# Interface mutations in a minibinder against AllS

This site on the HTH-type transcriptional activator AllS from Gammaproteobacteria poses a mixed chemical problem: a binder must cover aliphatic and aromatic side chains from several helices while accommodating acidic and basic residues nearby.

Target sequence: MRYSPEALLAFVEAAALGSFSAAARRLRKSQSTISTAIANLEADLGLTLFDRQARQPVLTELAARCWATCRKFSLPANDSMP

Starting 64-residue minibinder: PLDFLKSLSKKELEQLFILYNVPEQGINIKEKQGEKTEETKYMKERIKIGKEAVEKMIKILENQ

All structures and binding outcomes here are computed, not measured. Each mutant is compared with its parent, the best design so far, and mutations always refer to the binder.

## L16Y/K30E/I47P

In binder helix 2, L16 touches target L62 and C66, while K30 touches target L9 and pairs with E13. In helix 3, I47 meets target C70. The combination is predicted to diminish binding greatly and gives no reliable bound structure. Added bulk, charge reversal and a helix-breaking proline could each contribute.

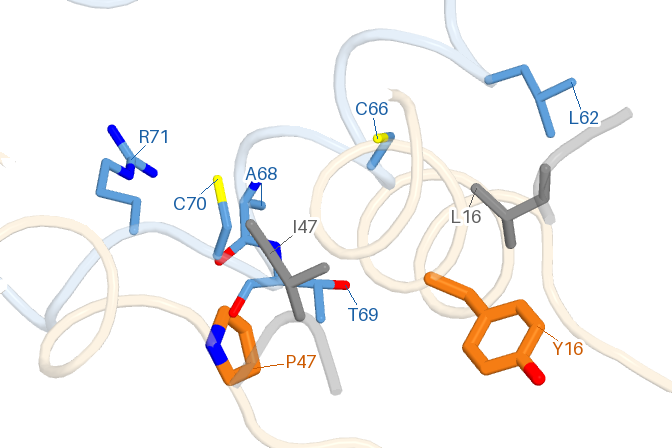
L16Y and I47P are overlaid on the parent's pose near target L62, C66 and C70, with old side chains gray, new ones orange and target residues blue. Throughout, dashed lines are the polar contacts of just the one model drawn; the text counts only contacts that most of the models share.

## L8K

Binder L8, in a loop, only grazes target L62. With lysine, predicted binding is essentially unchanged, and the parent is kept. K8 forms a salt bridge with target E61, while binder L16 loses target L62, so gain and loss may cancel.

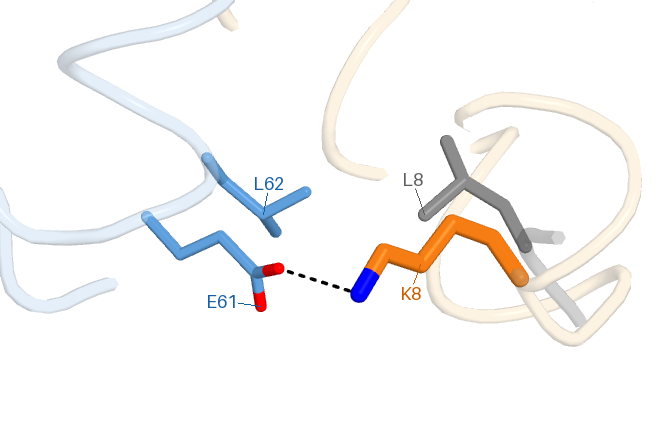
Binder L8K is shown with target E61 and L62.

## I29S

I29, in helix 2, rests against target P5, L8 and L9. Predicted affinity decreases sharply with serine. The mutant cannot be placed confidently, probably because a small polar side chain leaves this hydrophobic patch uncovered.

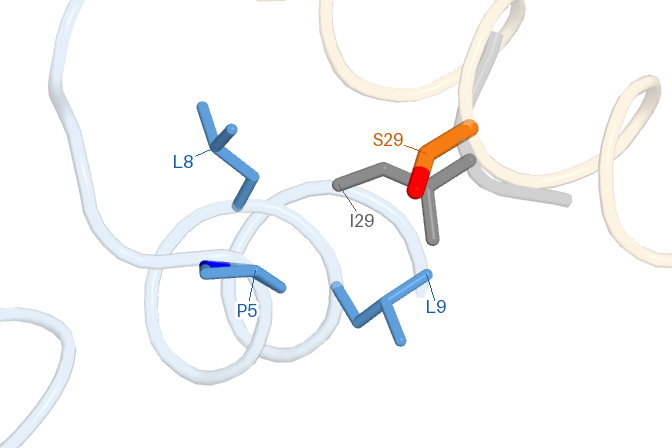
I29S is overlaid on the parent's pose beside target P5, L8 and L9.

## K30E

Binder K30 contacts target L9 and forms a salt bridge with E13, but also lies near positively charged target R26. Reversing its charge is computed to be highly unfavorable, and no dependable pose emerges. Repulsion from E13 likely outweighs any attraction to R26.

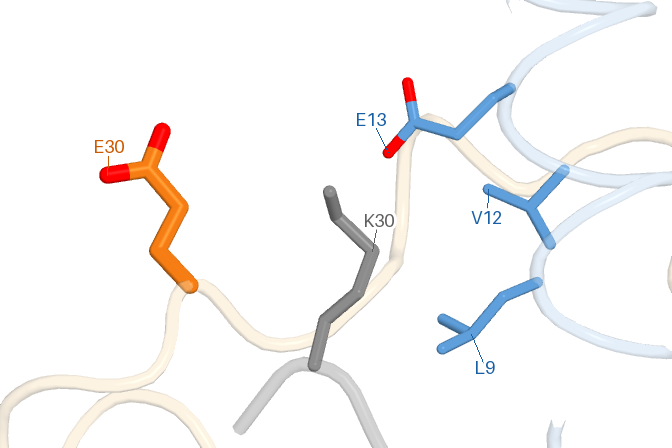
K30E is overlaid on the parent's pose near target L9, V12 and E13.

## P1V/Y20F/E39Y

The binder's terminal P1 brushes target R65, and E39 in helix 3 has no steady partner. Y20 in helix 2 lies against target C66 and T69, hydrogen bonding to the latter. These mutations are predicted to destabilize the complex severely, leaving its geometry uncertain. Loss of the tyrosine hydroxyl is a plausible cause, though it is not tested alone.

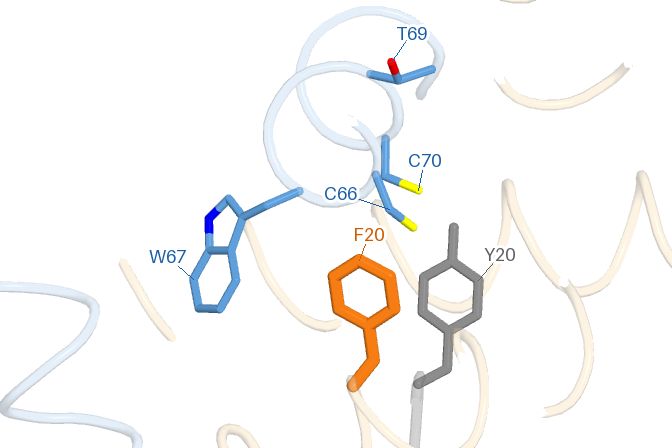
Y20F is shown with target C66, W67, T69 and C70.

## L16F/Q33D/G50L

Binder L16 sits against target L62 and C66, while Q33 (helix 2) and G50 (helix 3) skim target L9 and T69, respectively. Predicted binding is greatly reduced, with no credible docking arrangement. Larger side chains at 16 and 50 may crowd the target helix.

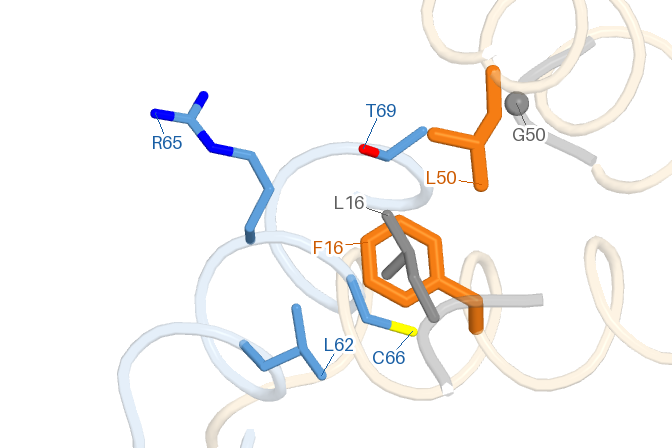
L16F and G50L are overlaid on the parent's pose near target L62, R65, C66 and T69.

## F4W

F4, in helix 1, lies against target R65. Tryptophan is predicted to boost binding, and this mutant becomes the parent. W4 keeps the R65 contact, and binder Y20 gains target C70. The broader indole ring may cover the arginine side chain more fully.

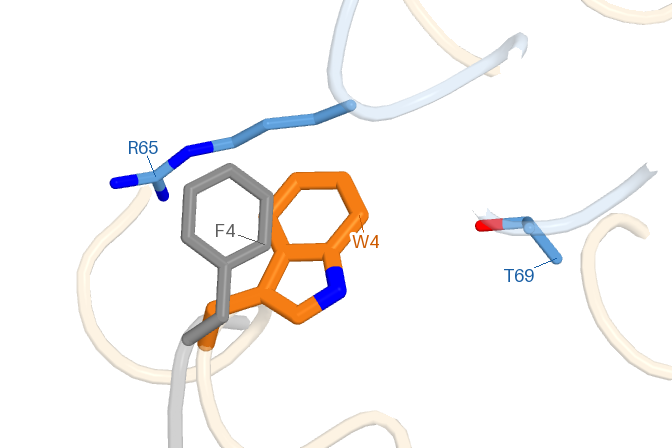
F4W is shown with target R65 and T69.

## Q25I/G26F/Q33V

Along helix 2, Q25 contacts target L8, G26 lightly touches target L8, L9 and V12, and Q33 grazes target L9. Predicted affinity decreases steeply, and the mutant has no well-defined pose. Glycine may allow a close approach that phenylalanine blocks, although the other mutations could also matter.

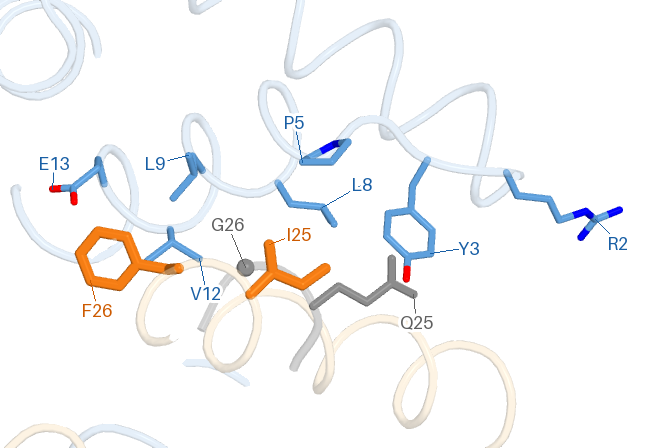
G26F and Q25I are shown near target P5, L8, L9 and V12.

## S7K/P23V/Y42M

In the parent, S7 (helix 1) brushes target R65, P23 (helix 2) meets target W67 and C70, and Y42 (helix 3) contacts target K72. The combination is predicted to stabilize the complex substantially and is carried forward with F4W.

V23 nestles against target F11 and W67, whereas K7 and M42 make no steady contact. Binder W4 gains target T69 and binder L19 trades target L49 for L47, while binder Y20 and V22 stop packing against target T69 and L8, respectively. Valine may suit the aromatic surface while restoring the helical backbone hydrogen bond that proline cannot donate, but no mutant isolates its contribution.

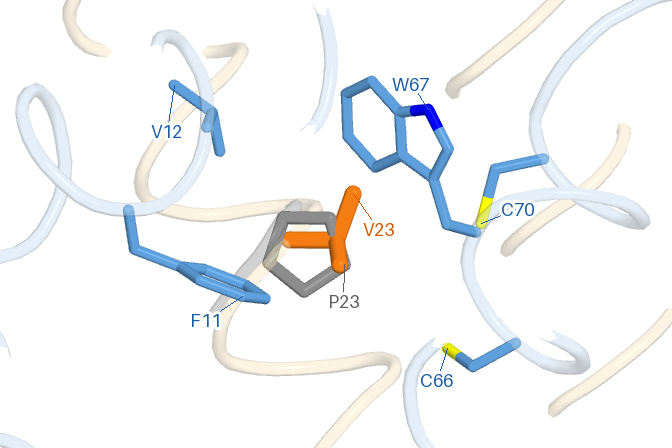
P23V is shown with target F11, W67 and C70.

## E39Q

Binder E39 now forms a salt bridge with target R71. Glutamine leaves predicted binding about unchanged and is not adopted. The bridge disappears, suggesting that it contributes little, as is common for ion pairs exposed to water.

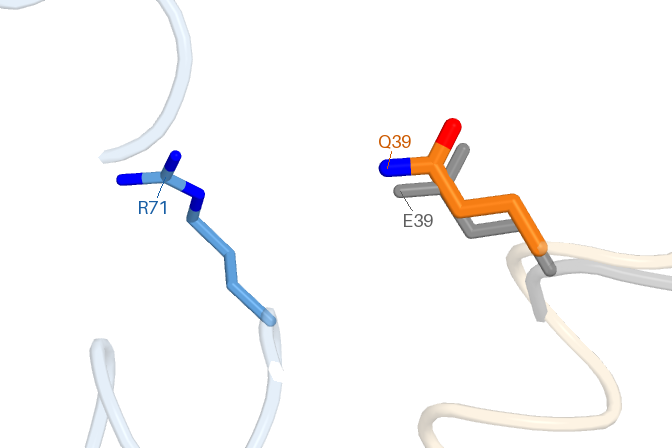
E39Q is shown with target R71.

## I18F/Q25N/Q33L

In helix 2, I18 contacts target L47, Q25 contacts target L8, and Q33 skims target L9. This mutant is computed to be strongly unfavorable. N25 retains L8 and L33 settles against L9, but F18 loses L47. Binder L19 also shifts from target L62 toward F11 and L49, and binder V23 loses target F11. Disturbed central packing may explain the decline.

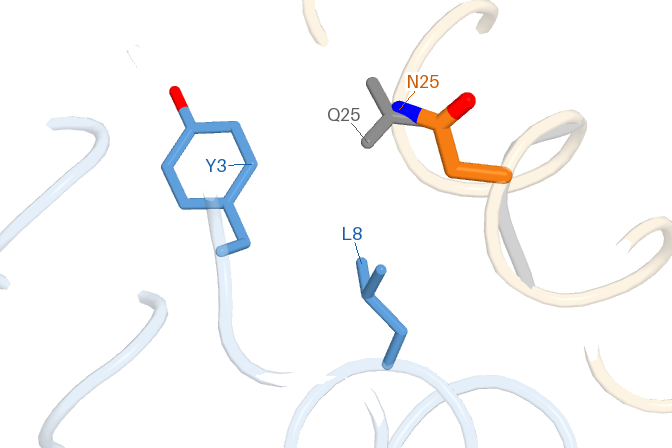
Q25N is shown with target Y3 and L8.

## Q15R/K30V/I47F

Binder Q15, in helix 2, touches target L47, binder K30 pairs with target E13, and binder I47 meets target C70. Predicted binding is markedly reduced. R15 adds a hydrogen bond to the backbone of target G46, and F47 reaches target W67 and T69, but V30 keeps only target L9. The lost salt bridge, along with rearranged packing at binder W4, L19 and V22, may outweigh these additions.

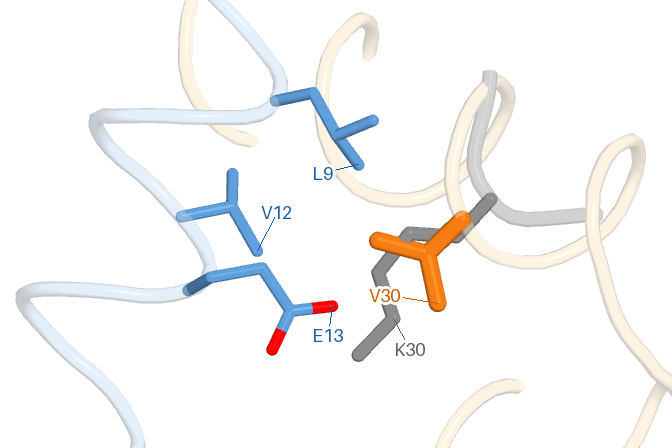
K30V is shown with target L9, V12 and E13.

## P1S/E14K/R46G

Binder P1 and E14 (helix 2) lack steady partners, while R46 in helix 3 lies against target C70 and K72 and hydrogen bonds to the C70 backbone. The set is computed to be roughly neutral, so the parent stays. G46 makes only glancing contact and binder E39 loses its salt bridge. Binder I49 gains target F73 and S1 brushes target K72, which may compensate.

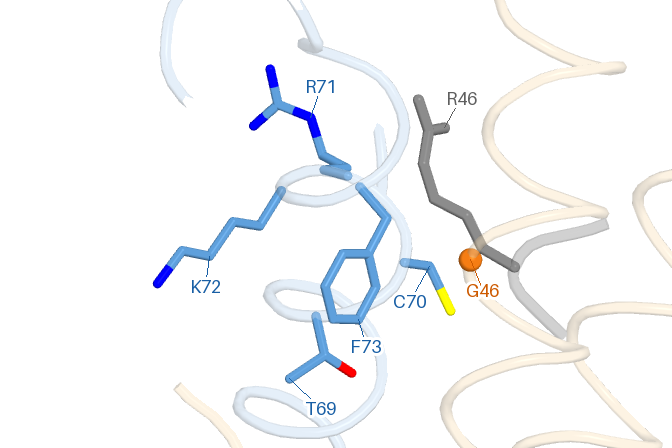
R46G is shown with target C70, K72 and F73.

## E12F/V22R/R46Q

In helix 2, E12 grazes target L62 and V22 sits against target F11 and L45. Binder R46 bonds to the backbone of target C70. The mutations are predicted to diminish binding drastically, and no trustworthy pose results. Forcing a long, charged arginine into the hydrophobic site at 22 is a likely, but unisolated, cause.

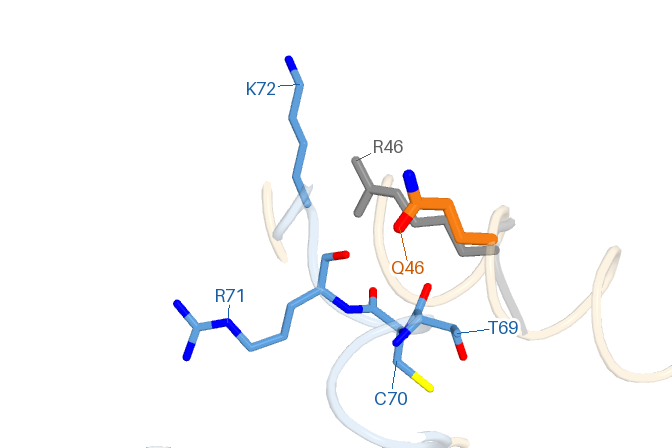
R46Q is overlaid on the parent's pose near target C70, K72 and F73.

## R46G

Binder R46, which contacts target C70 and K72, is now mutated alone. Predicted affinity decreases. The hydrogen bond is lost, binder E39 releases target R71, and binder M43 leaves target C70, although binder L2 and I49 gain target F73. Arginine therefore appears useful but not essential: P1S or E14K may offset its loss in the earlier mutant, though the contacts do not clearly show how.

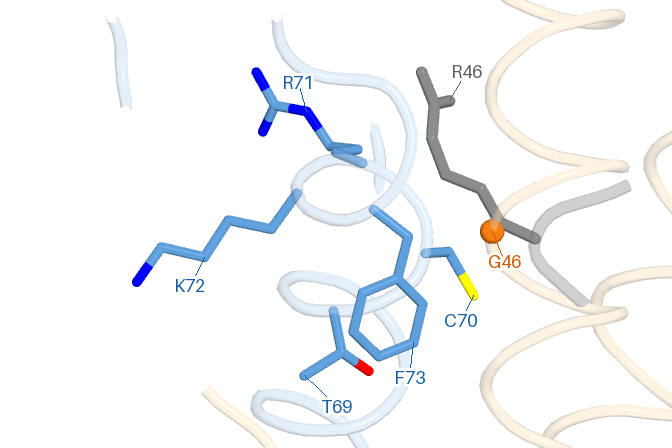
R46G is shown with target T69 through F73.

## I29L

Binder I29 covers target P5, L8 and L9. With leucine, predicted binding is effectively unchanged, and the parent is retained. L29 preserves these contacts and adds target M1. Taken with I29S, this suggests that hydrophobic bulk matters more here than branching.

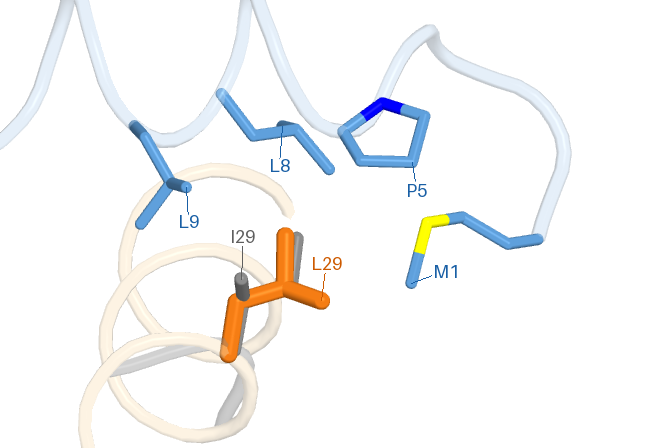
I29L is shown with target M1, P5, L8 and L9.

## L19W/Q25F/K30Y

L19, in helix 2, fits among target L47, L62, A63 and C66, while binder Q25 meets target L8 and binder K30 pairs with target E13. The aromatic replacements are predicted to destabilize the complex greatly, and the binder has no reliable placement. Tryptophan may overfill the pocket, and tyrosine cannot reproduce the salt bridge.

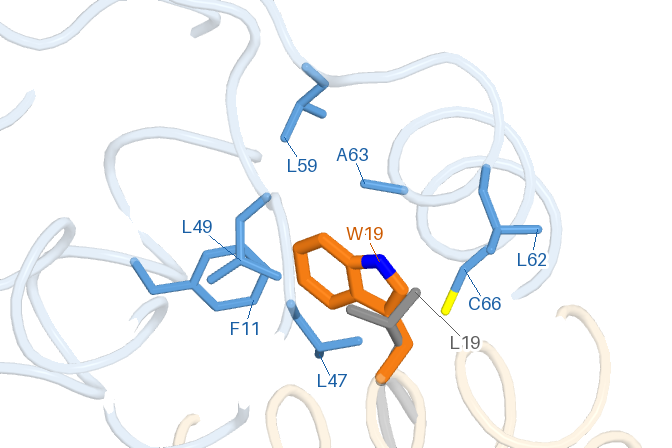
L19W is shown with target F11, L47, L49, L62, A63 and C66.

## F4W/S7K/P23V/Y42M

The best design carries F4W/S7K/P23V/Y42M, and its predicted binding is greatly improved over the start, with a confidently modelled interface.

Final sequence: PLDWLKKLSKKELEQLFILYNVVEQGINIKEKQGEKTEETKMMKERIKIGKEAVEKMIKILENQ

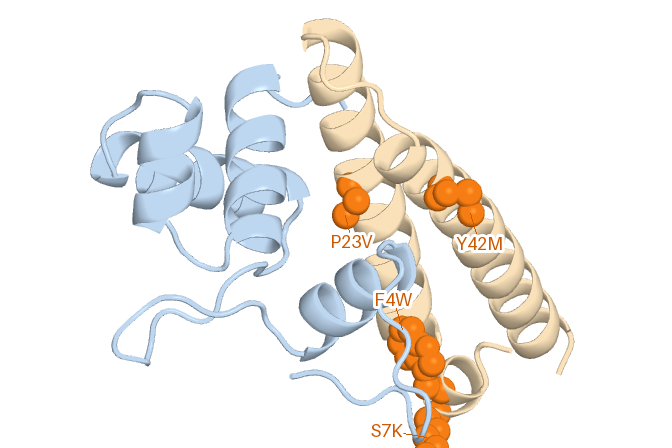
The final complex is shown with the target pale blue, the binder pale orange and the side chains that differ from the start as orange spheres.

The predictions favor a binder whose helix 2 presents medium-sized aliphatic side chains at 16, 18, 19, 22 and 23 to the surface around target F11, L45, L47, L62, C66 and W67. They favor isoleucine or leucine at 29, lysine at 30 opposite target E13, and tryptophan at 4 against target R65. Binder Y20 and R46 supply hydrogen bonds to target T69 and C70, whereas salt bridges to target E61 and R71 appear optional.

Single mutations argue against a small polar residue at 29, a negative charge at 30 and glycine alone at 46. Combined mutations suggest, less directly, avoiding bulky aromatics at 16, 18, 19 and 26, charge at 22, and proline within the contacting helices.